User: A tryptophan sits on a loop at the edge of this largely helical site, in a DUF4760 domain-containing protein from Maricaulis. I have an 83-residue minibinder to go with it.

Target: MLQYAPLLIAIGSLITATMSFLSFRHVRKAAVRSETVNLIMRMTSDAHVSGMLDRFRSLRLSLDAQDRSNPSLDTLRRHTFVWDGAPWDPTRVVKDMFNFYEAMALGAQANWLDEKILRSYWRTSYVLDFADFTAYVADMRSEALGGPRLYNAYEALVRKWRSSAV

Starting binder: MSEEELKKLITKAAVELFKGQYKQMRKDLKKVAKKNGYTTKEAKLLVLEMIFLVYNIPPEVQKEITKYVEEKEPIEEALEEGE

How does the binder sit?

Expert: Its first two helices lie against the target, with binder Asp28 and Leu29 meeting that tryptophan, Trp112. All structures and binding effects here are computed and would need checking by experiment. Each variant carries swaps in the binder and is compared with the parent, the best design so far.

User: What happens with F18M and E49L?

Expert: Phe18 only grazes target Thr18, while Glu49 hydrogen-bonds to target Asn99 and lies near the like-charged Asp96. The pair is predicted to be harmful, and no reliable pose emerges. Leucine removes the charge repulsion but also the hydrogen bond, which may be a poor trade, though Met18 could be responsible too.

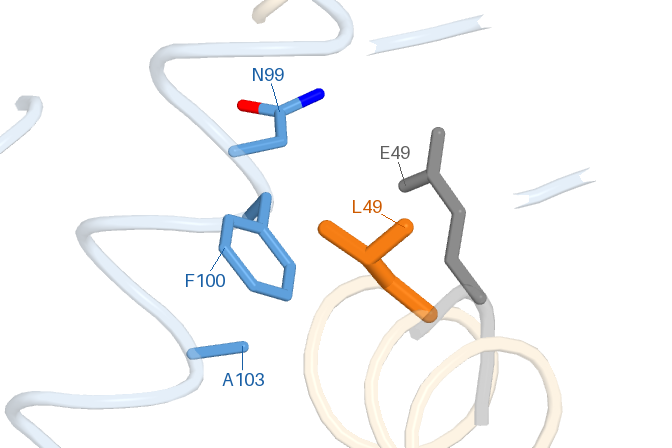
E49L near target Asn99, Phe100 and Ala103, with the old side chain gray, the new one orange and target residues blue. Here and below, any dashes link polar atoms that lie close in one sampled model; the discussion ignores those that don't recur across predictions.

User: And I51Y, in the second helix?

Expert: Ile51 rests against target Phe21. The variant ranks better and becomes the parent. Tyr51 makes no consistent contact with the target, so its contacts leave the gain unexplained.

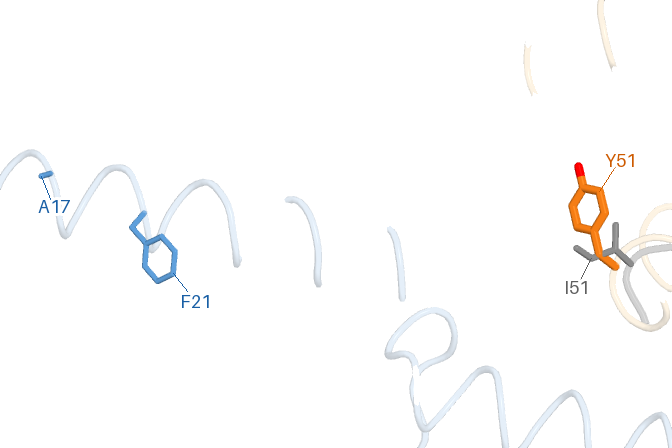
I51Y beside target Ala17 and Phe21.

User: What about E42G with M50D?

Expert: Glu42 forms a salt bridge with target Arg149, and Met50 nestles among target Leu39, Phe100, Ala103, Met104 and Leu113. These swaps are expected to reduce affinity sharply, and the binder's placement becomes uncertain. Burying aspartate in a greasy pocket is probably costly, but glycine also removes the salt bridge and can loosen the helix.

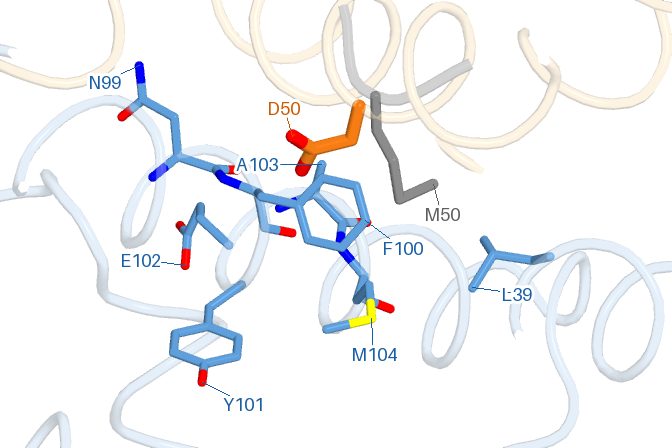
M50D among target Leu39, Phe100, Ala103 and Met104, overlaid on the parent's pose.

User: How do N36D and Y38E fare?

Expert: At the end of the first helix, Asn36 hydrogen-bonds to target Gln109, Asn152 and Ala153. Tyr38, in the following loop, bonds to target Glu102 and the Tyr151 backbone. The modelled interaction gets much weaker, with no dependable pose. Both new side chains lack hydrogen-bond donors, and Glu38 would likely repel target Glu102.

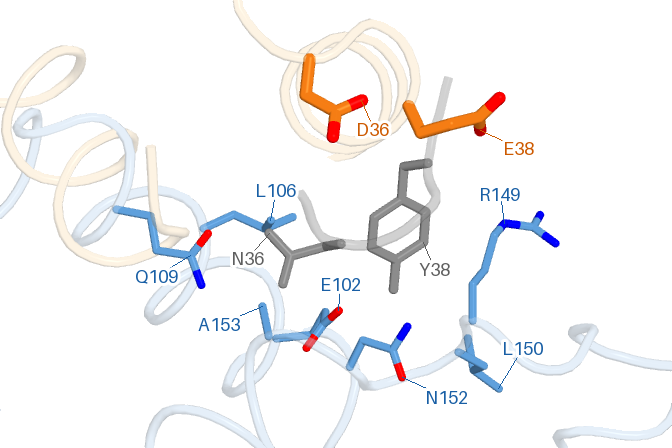
N36D and Y38E near target Glu102, Gln109 and Ala153, overlaid on the parent's pose.

User: Suppose the swaps are L29V and K35L.

Expert: Leu29 leans on target Trp112, and Lys35 just brushes target Gln109. This combination is predicted to be very damaging, leaving the pose unresolved. Valine may be too short to reach the tryptophan and is less suited to a helix, although the loss of Lys35 may contribute.

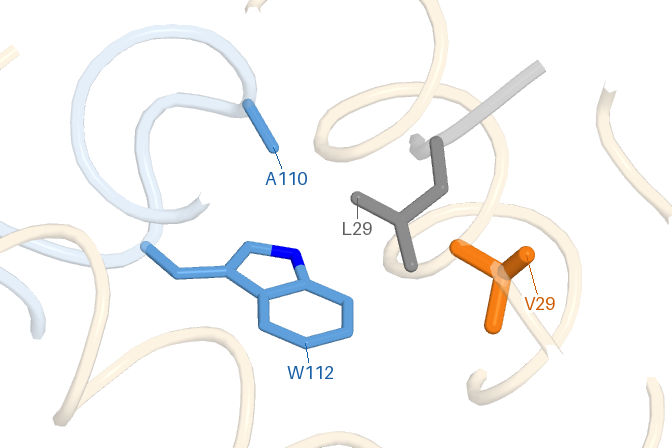
L29V near target Ala110 and Trp112, overlaid on the parent's pose.

User: What does E3T do?

Expert: Glu3, near the binder's N-terminus, has no stable target contact in this parent. The swap is predicted to be harmless but brings no clear gain, so the parent stays. Thr3 skims target Leu7, and binder Gln21 picks up a hydrogen bond to target Arg25. Position 3 seems peripheral.

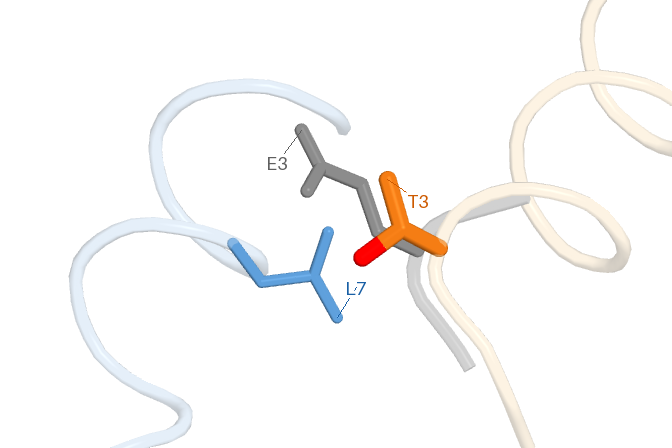
E3T beside target Leu7, with the parent overlaid on the variant's pose.

User: How about Q24E and V54R?

Expert: Gln24 has no lasting contact here, whereas Val54 fits against target Leu39, Arg42 and Phe100. The variant ranks far worse and cannot be placed with confidence. A long, positive arginine plausibly crowds this patch and repels target Arg42, but its effect is not separated from that of Glu24.

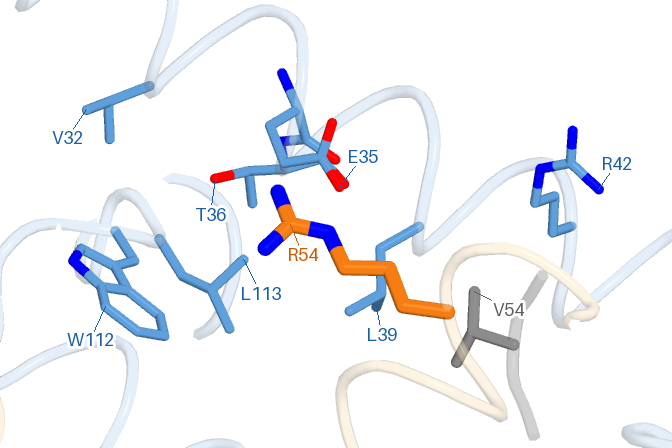
V54R near target Leu39, Arg42 and Leu113, overlaid on the parent's pose.

User: And E49T together with L53R?

Expert: Glu49 now makes only glancing contact with target Asn99, while Leu53 sits against target His48, Val49, Met52 and Phe100. A large drop in affinity is expected, and no trustworthy pose appears. Arginine's charge probably suits those mostly nonpolar neighbors poorly, though Thr49 may share the blame.

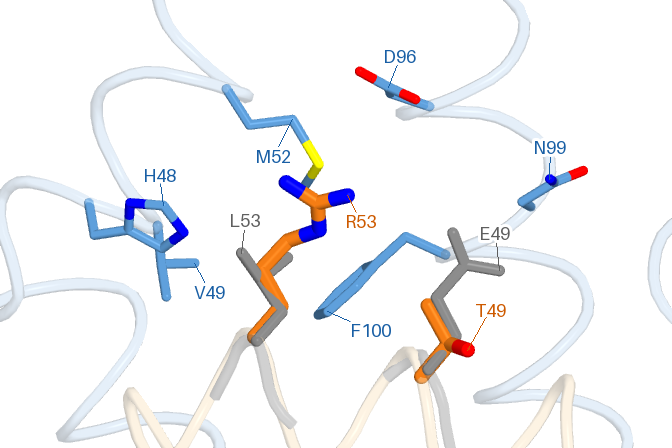
E49T and L53R near target His48, Met52, Asn99 and Phe100, overlaid on the parent's pose.

User: What comes of L46A?

Expert: Leu46 lies across target Asn99, Glu102, Ala103 and Leu106. The swap is predicted to be tolerated, ranking about level, and is not carried forward. Ala46 keeps just a light touch on Ala103. Binder Lys7 and Leu17 gain contacts while Asn36 and Leu53 lose some, so adjustments elsewhere may compensate.

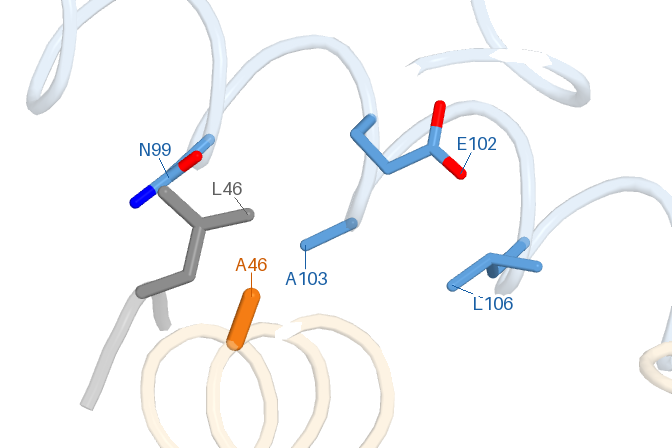
L46A beside target Asn99, Glu102, Ala103 and Leu106.

User: What if V32T is paired with N36Y?

Expert: Val32 contacts target Leu106, Gln109 and Ala110, next to the hydrogen bonds made by Asn36. The modelled interaction weakens, and the pose is unreliable. Threonine adds polarity to a largely nonpolar contact, and tyrosine is probably too bulky to reproduce asparagine's bonds. Either could account for the loss.

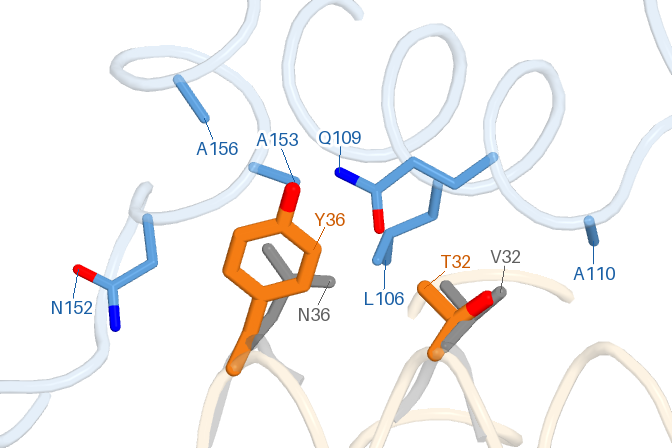
V32T and N36Y near target Leu106, Gln109 and Ala153, overlaid on the parent's pose.

User: What about E42N with M50D?

Expert: Glu42 pairs with target Arg149, and Met50 fills the pocket by target Phe100. The prediction is that these swaps are very harmful, again without a credible pose. Replacing the earlier glycine with asparagine rescues nothing. Both variants put charge in the pocket and lose the salt bridge, so those costs remain entangled.

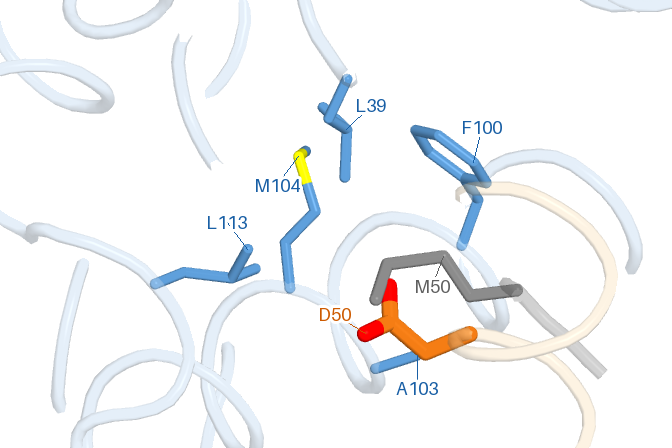
M50D among target Leu39, Phe100, Met104 and Leu113, overlaid on the parent's pose.

User: What does L29M do?

Expert: Leu29 touches target Trp112. Methionine is expected to enhance affinity, making this the new parent. Met29 still meets the tryptophan, but the pose shifts: binder Gln24 reaches target Phe21 and Met50 reaches target Leu106, while Asn36 and Tyr38 lose some packing. A longer, flexible side chain may let the binder settle more comfortably against the ring.

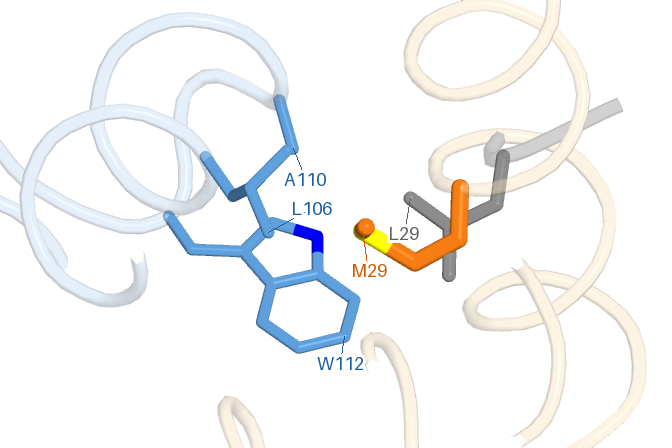
L29M near target Leu106, Ala110 and Trp112, with the earlier parent overlaid on the variant's pose.

User: How does E3T fare alongside Q24E?

Expert: In this parent, Glu3 contacts target Gln3 and Tyr4, and Gln24 lies against target Phe21. The variant ranks worse. Thr3 scarcely reaches Tyr4, Glu24 holds no regular contact, and binder Val32 loses target Leu106. The earlier tolerance of E3T points toward Glu24, but only tentatively, since the parent has changed.

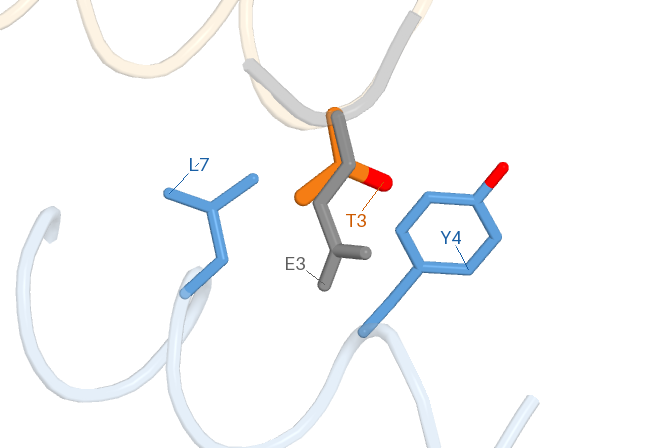
E3T near target Tyr4 and Leu7, with the parent overlaid on the variant's pose.

User: And Q21E alone?

Expert: Binder Gln21 touches target Ala17 and Phe21 and hydrogen-bonds to Thr18. The swap is predicted to be severely damaging, with no convincing pose. In this parent's arrangement, glutamate may place a charge against nonpolar neighbors while giving up the amide's hydrogen-bond donor.

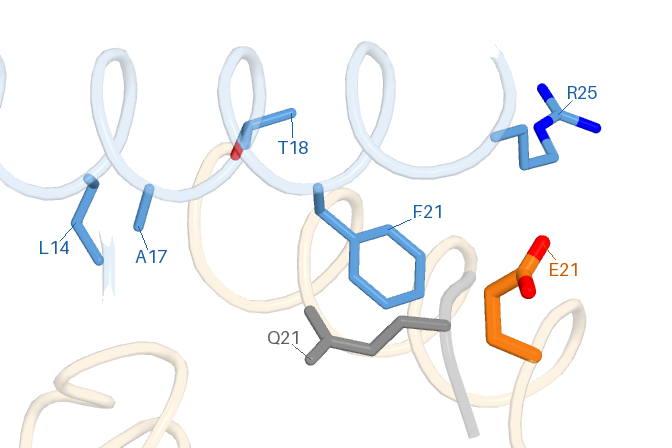
Q21E near target Ala17, Thr18, Phe21 and Arg25.

User: What about Q21E plus Q24E?

Expert: Both glutamines contact target Phe21, and Gln21 also bonds to target Thr18. Affinity is expected to fall steeply, and the pose stays undefined. Two acids beside an aromatic ring seem unfavorable, but Q21E alone already causes a large predicted loss, so this reveals little about Glu24.

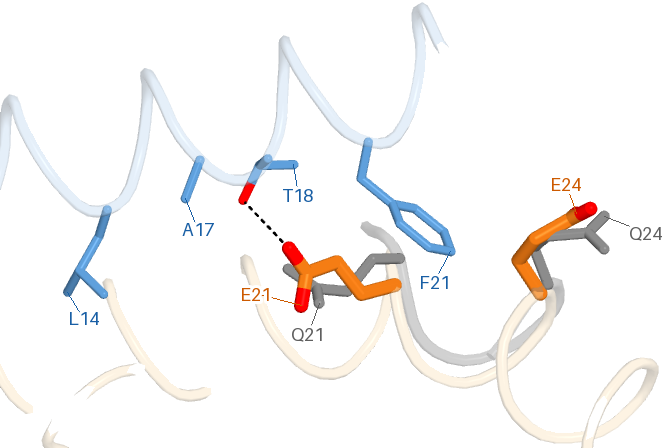
Q21E and Q24E near target Ala17, Thr18 and Phe21.

User: And Q21E with M50V?

Expert: Gln21 has those same contacts, while Met50 in this parent lies against target Leu106, Gly107 and Trp112. The pair is predicted to be advantageous and is carried forward. The binder shifts, Val50 meets target Ala103, Leu106 and Trp112, and Glu21 has no persistent contact. Since Q21E alone ranks far worse, valine makes the difference here, perhaps by permitting a pose that moves the acid away from nonpolar neighbors.

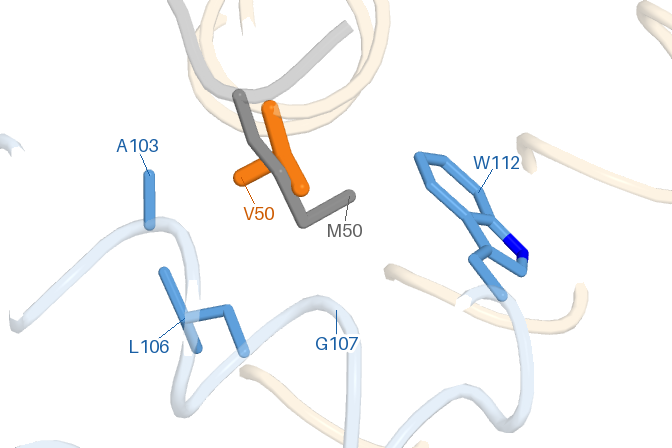
M50V beside target Ala103, Leu106, Gly107 and Trp112.

User: What happens with K44I and V50M?

Expert: Lys44 makes no steady contact, and Val50 touches target Ala103, Leu106 and Trp112. The modelled interaction gets stronger, so this becomes the parent. The pose shifts again, with Met50 against target Phe100, Ala103 and Met104, and binder Glu21 forming a salt bridge with target Arg25, which may give the acid a suitable partner.

Ile44 has no steady contact either. Yet it is the only difference from the variant with Q21E alone, so it appears to matter indirectly, in a way its contacts do not explain.

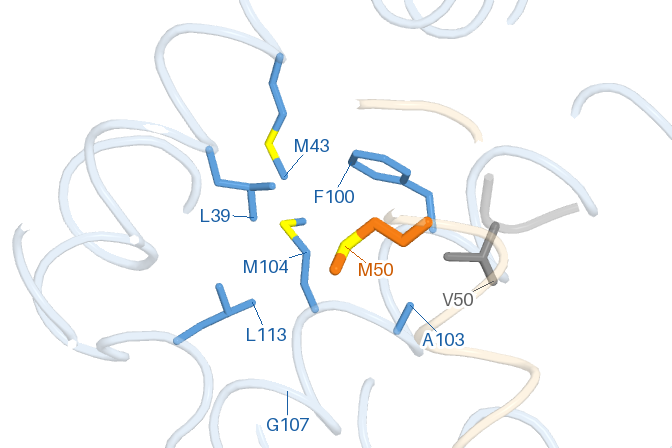
V50M among target Leu39, Phe100, Ala103 and Met104.

User: How do F18R and I57V fare?

Expert: Phe18 grazes target Phe21, and Ile57, in the loop after the second helix, touches target Ala17. The variant ranks worse. Neither new residue holds a contact, and the shifted pose loses the salt bridge between binder Glu21 and target Arg25. Valine's shorter reach or arginine's added charge could be responsible.

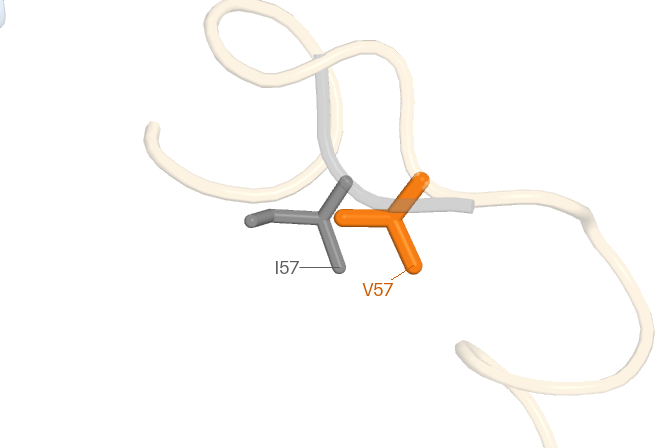
I57V, with the parent overlaid on the variant's pose and no target residue near enough to draw.

User: Which design comes out best, and what does this target want?

Expert: The best carries Q21E, L29M, K44I and I51Y, with methionine restored at position 50. It ranks far better than the start and has a confidently predicted interface.

Final binder: MSEEELKKLITKAAVELFKGEYKQMRKDMKKVAKKNGYTTKEAILLVLEMYFLVYNIPPEVQKEITKYVEEKEPIEEALEEGE

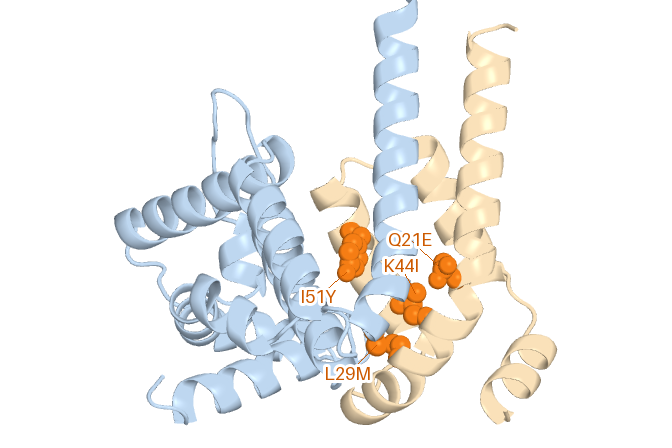
The final complex, with the target pale blue, the binder pale orange and side chains that differ from the start as orange spheres.

The predictions favor a nonpolar core at binder positions 50, 53 and 54: methionine, leucine and valine gathered around target Phe100. Valine also serves at 50 in a shifted pose. At target Trp112, they favor methionine at 29, with Asp28 hydrogen-bonding to the tryptophan and Val32 against neighboring Ala110. Tyrosine is preferred over isoleucine at 51 and ends up against target Leu39.

Around that core, the favored design keeps hydrogen-bond donors at Asn36 and Tyr38, plus Glu42 facing target Arg149. Glu21 can pair with target Arg25, but is favored only alongside Val50 or Ile44. Positions 3 and 46 tolerate smaller residues in the single swaps tested.

The predictions argue against charge at 50, 53 or 54, acids at 24, 36 or 38, bulk at 36 and a shorter side chain at 29. These warnings all come from paired swaps, so they apply more firmly to the combinations than to any one residue.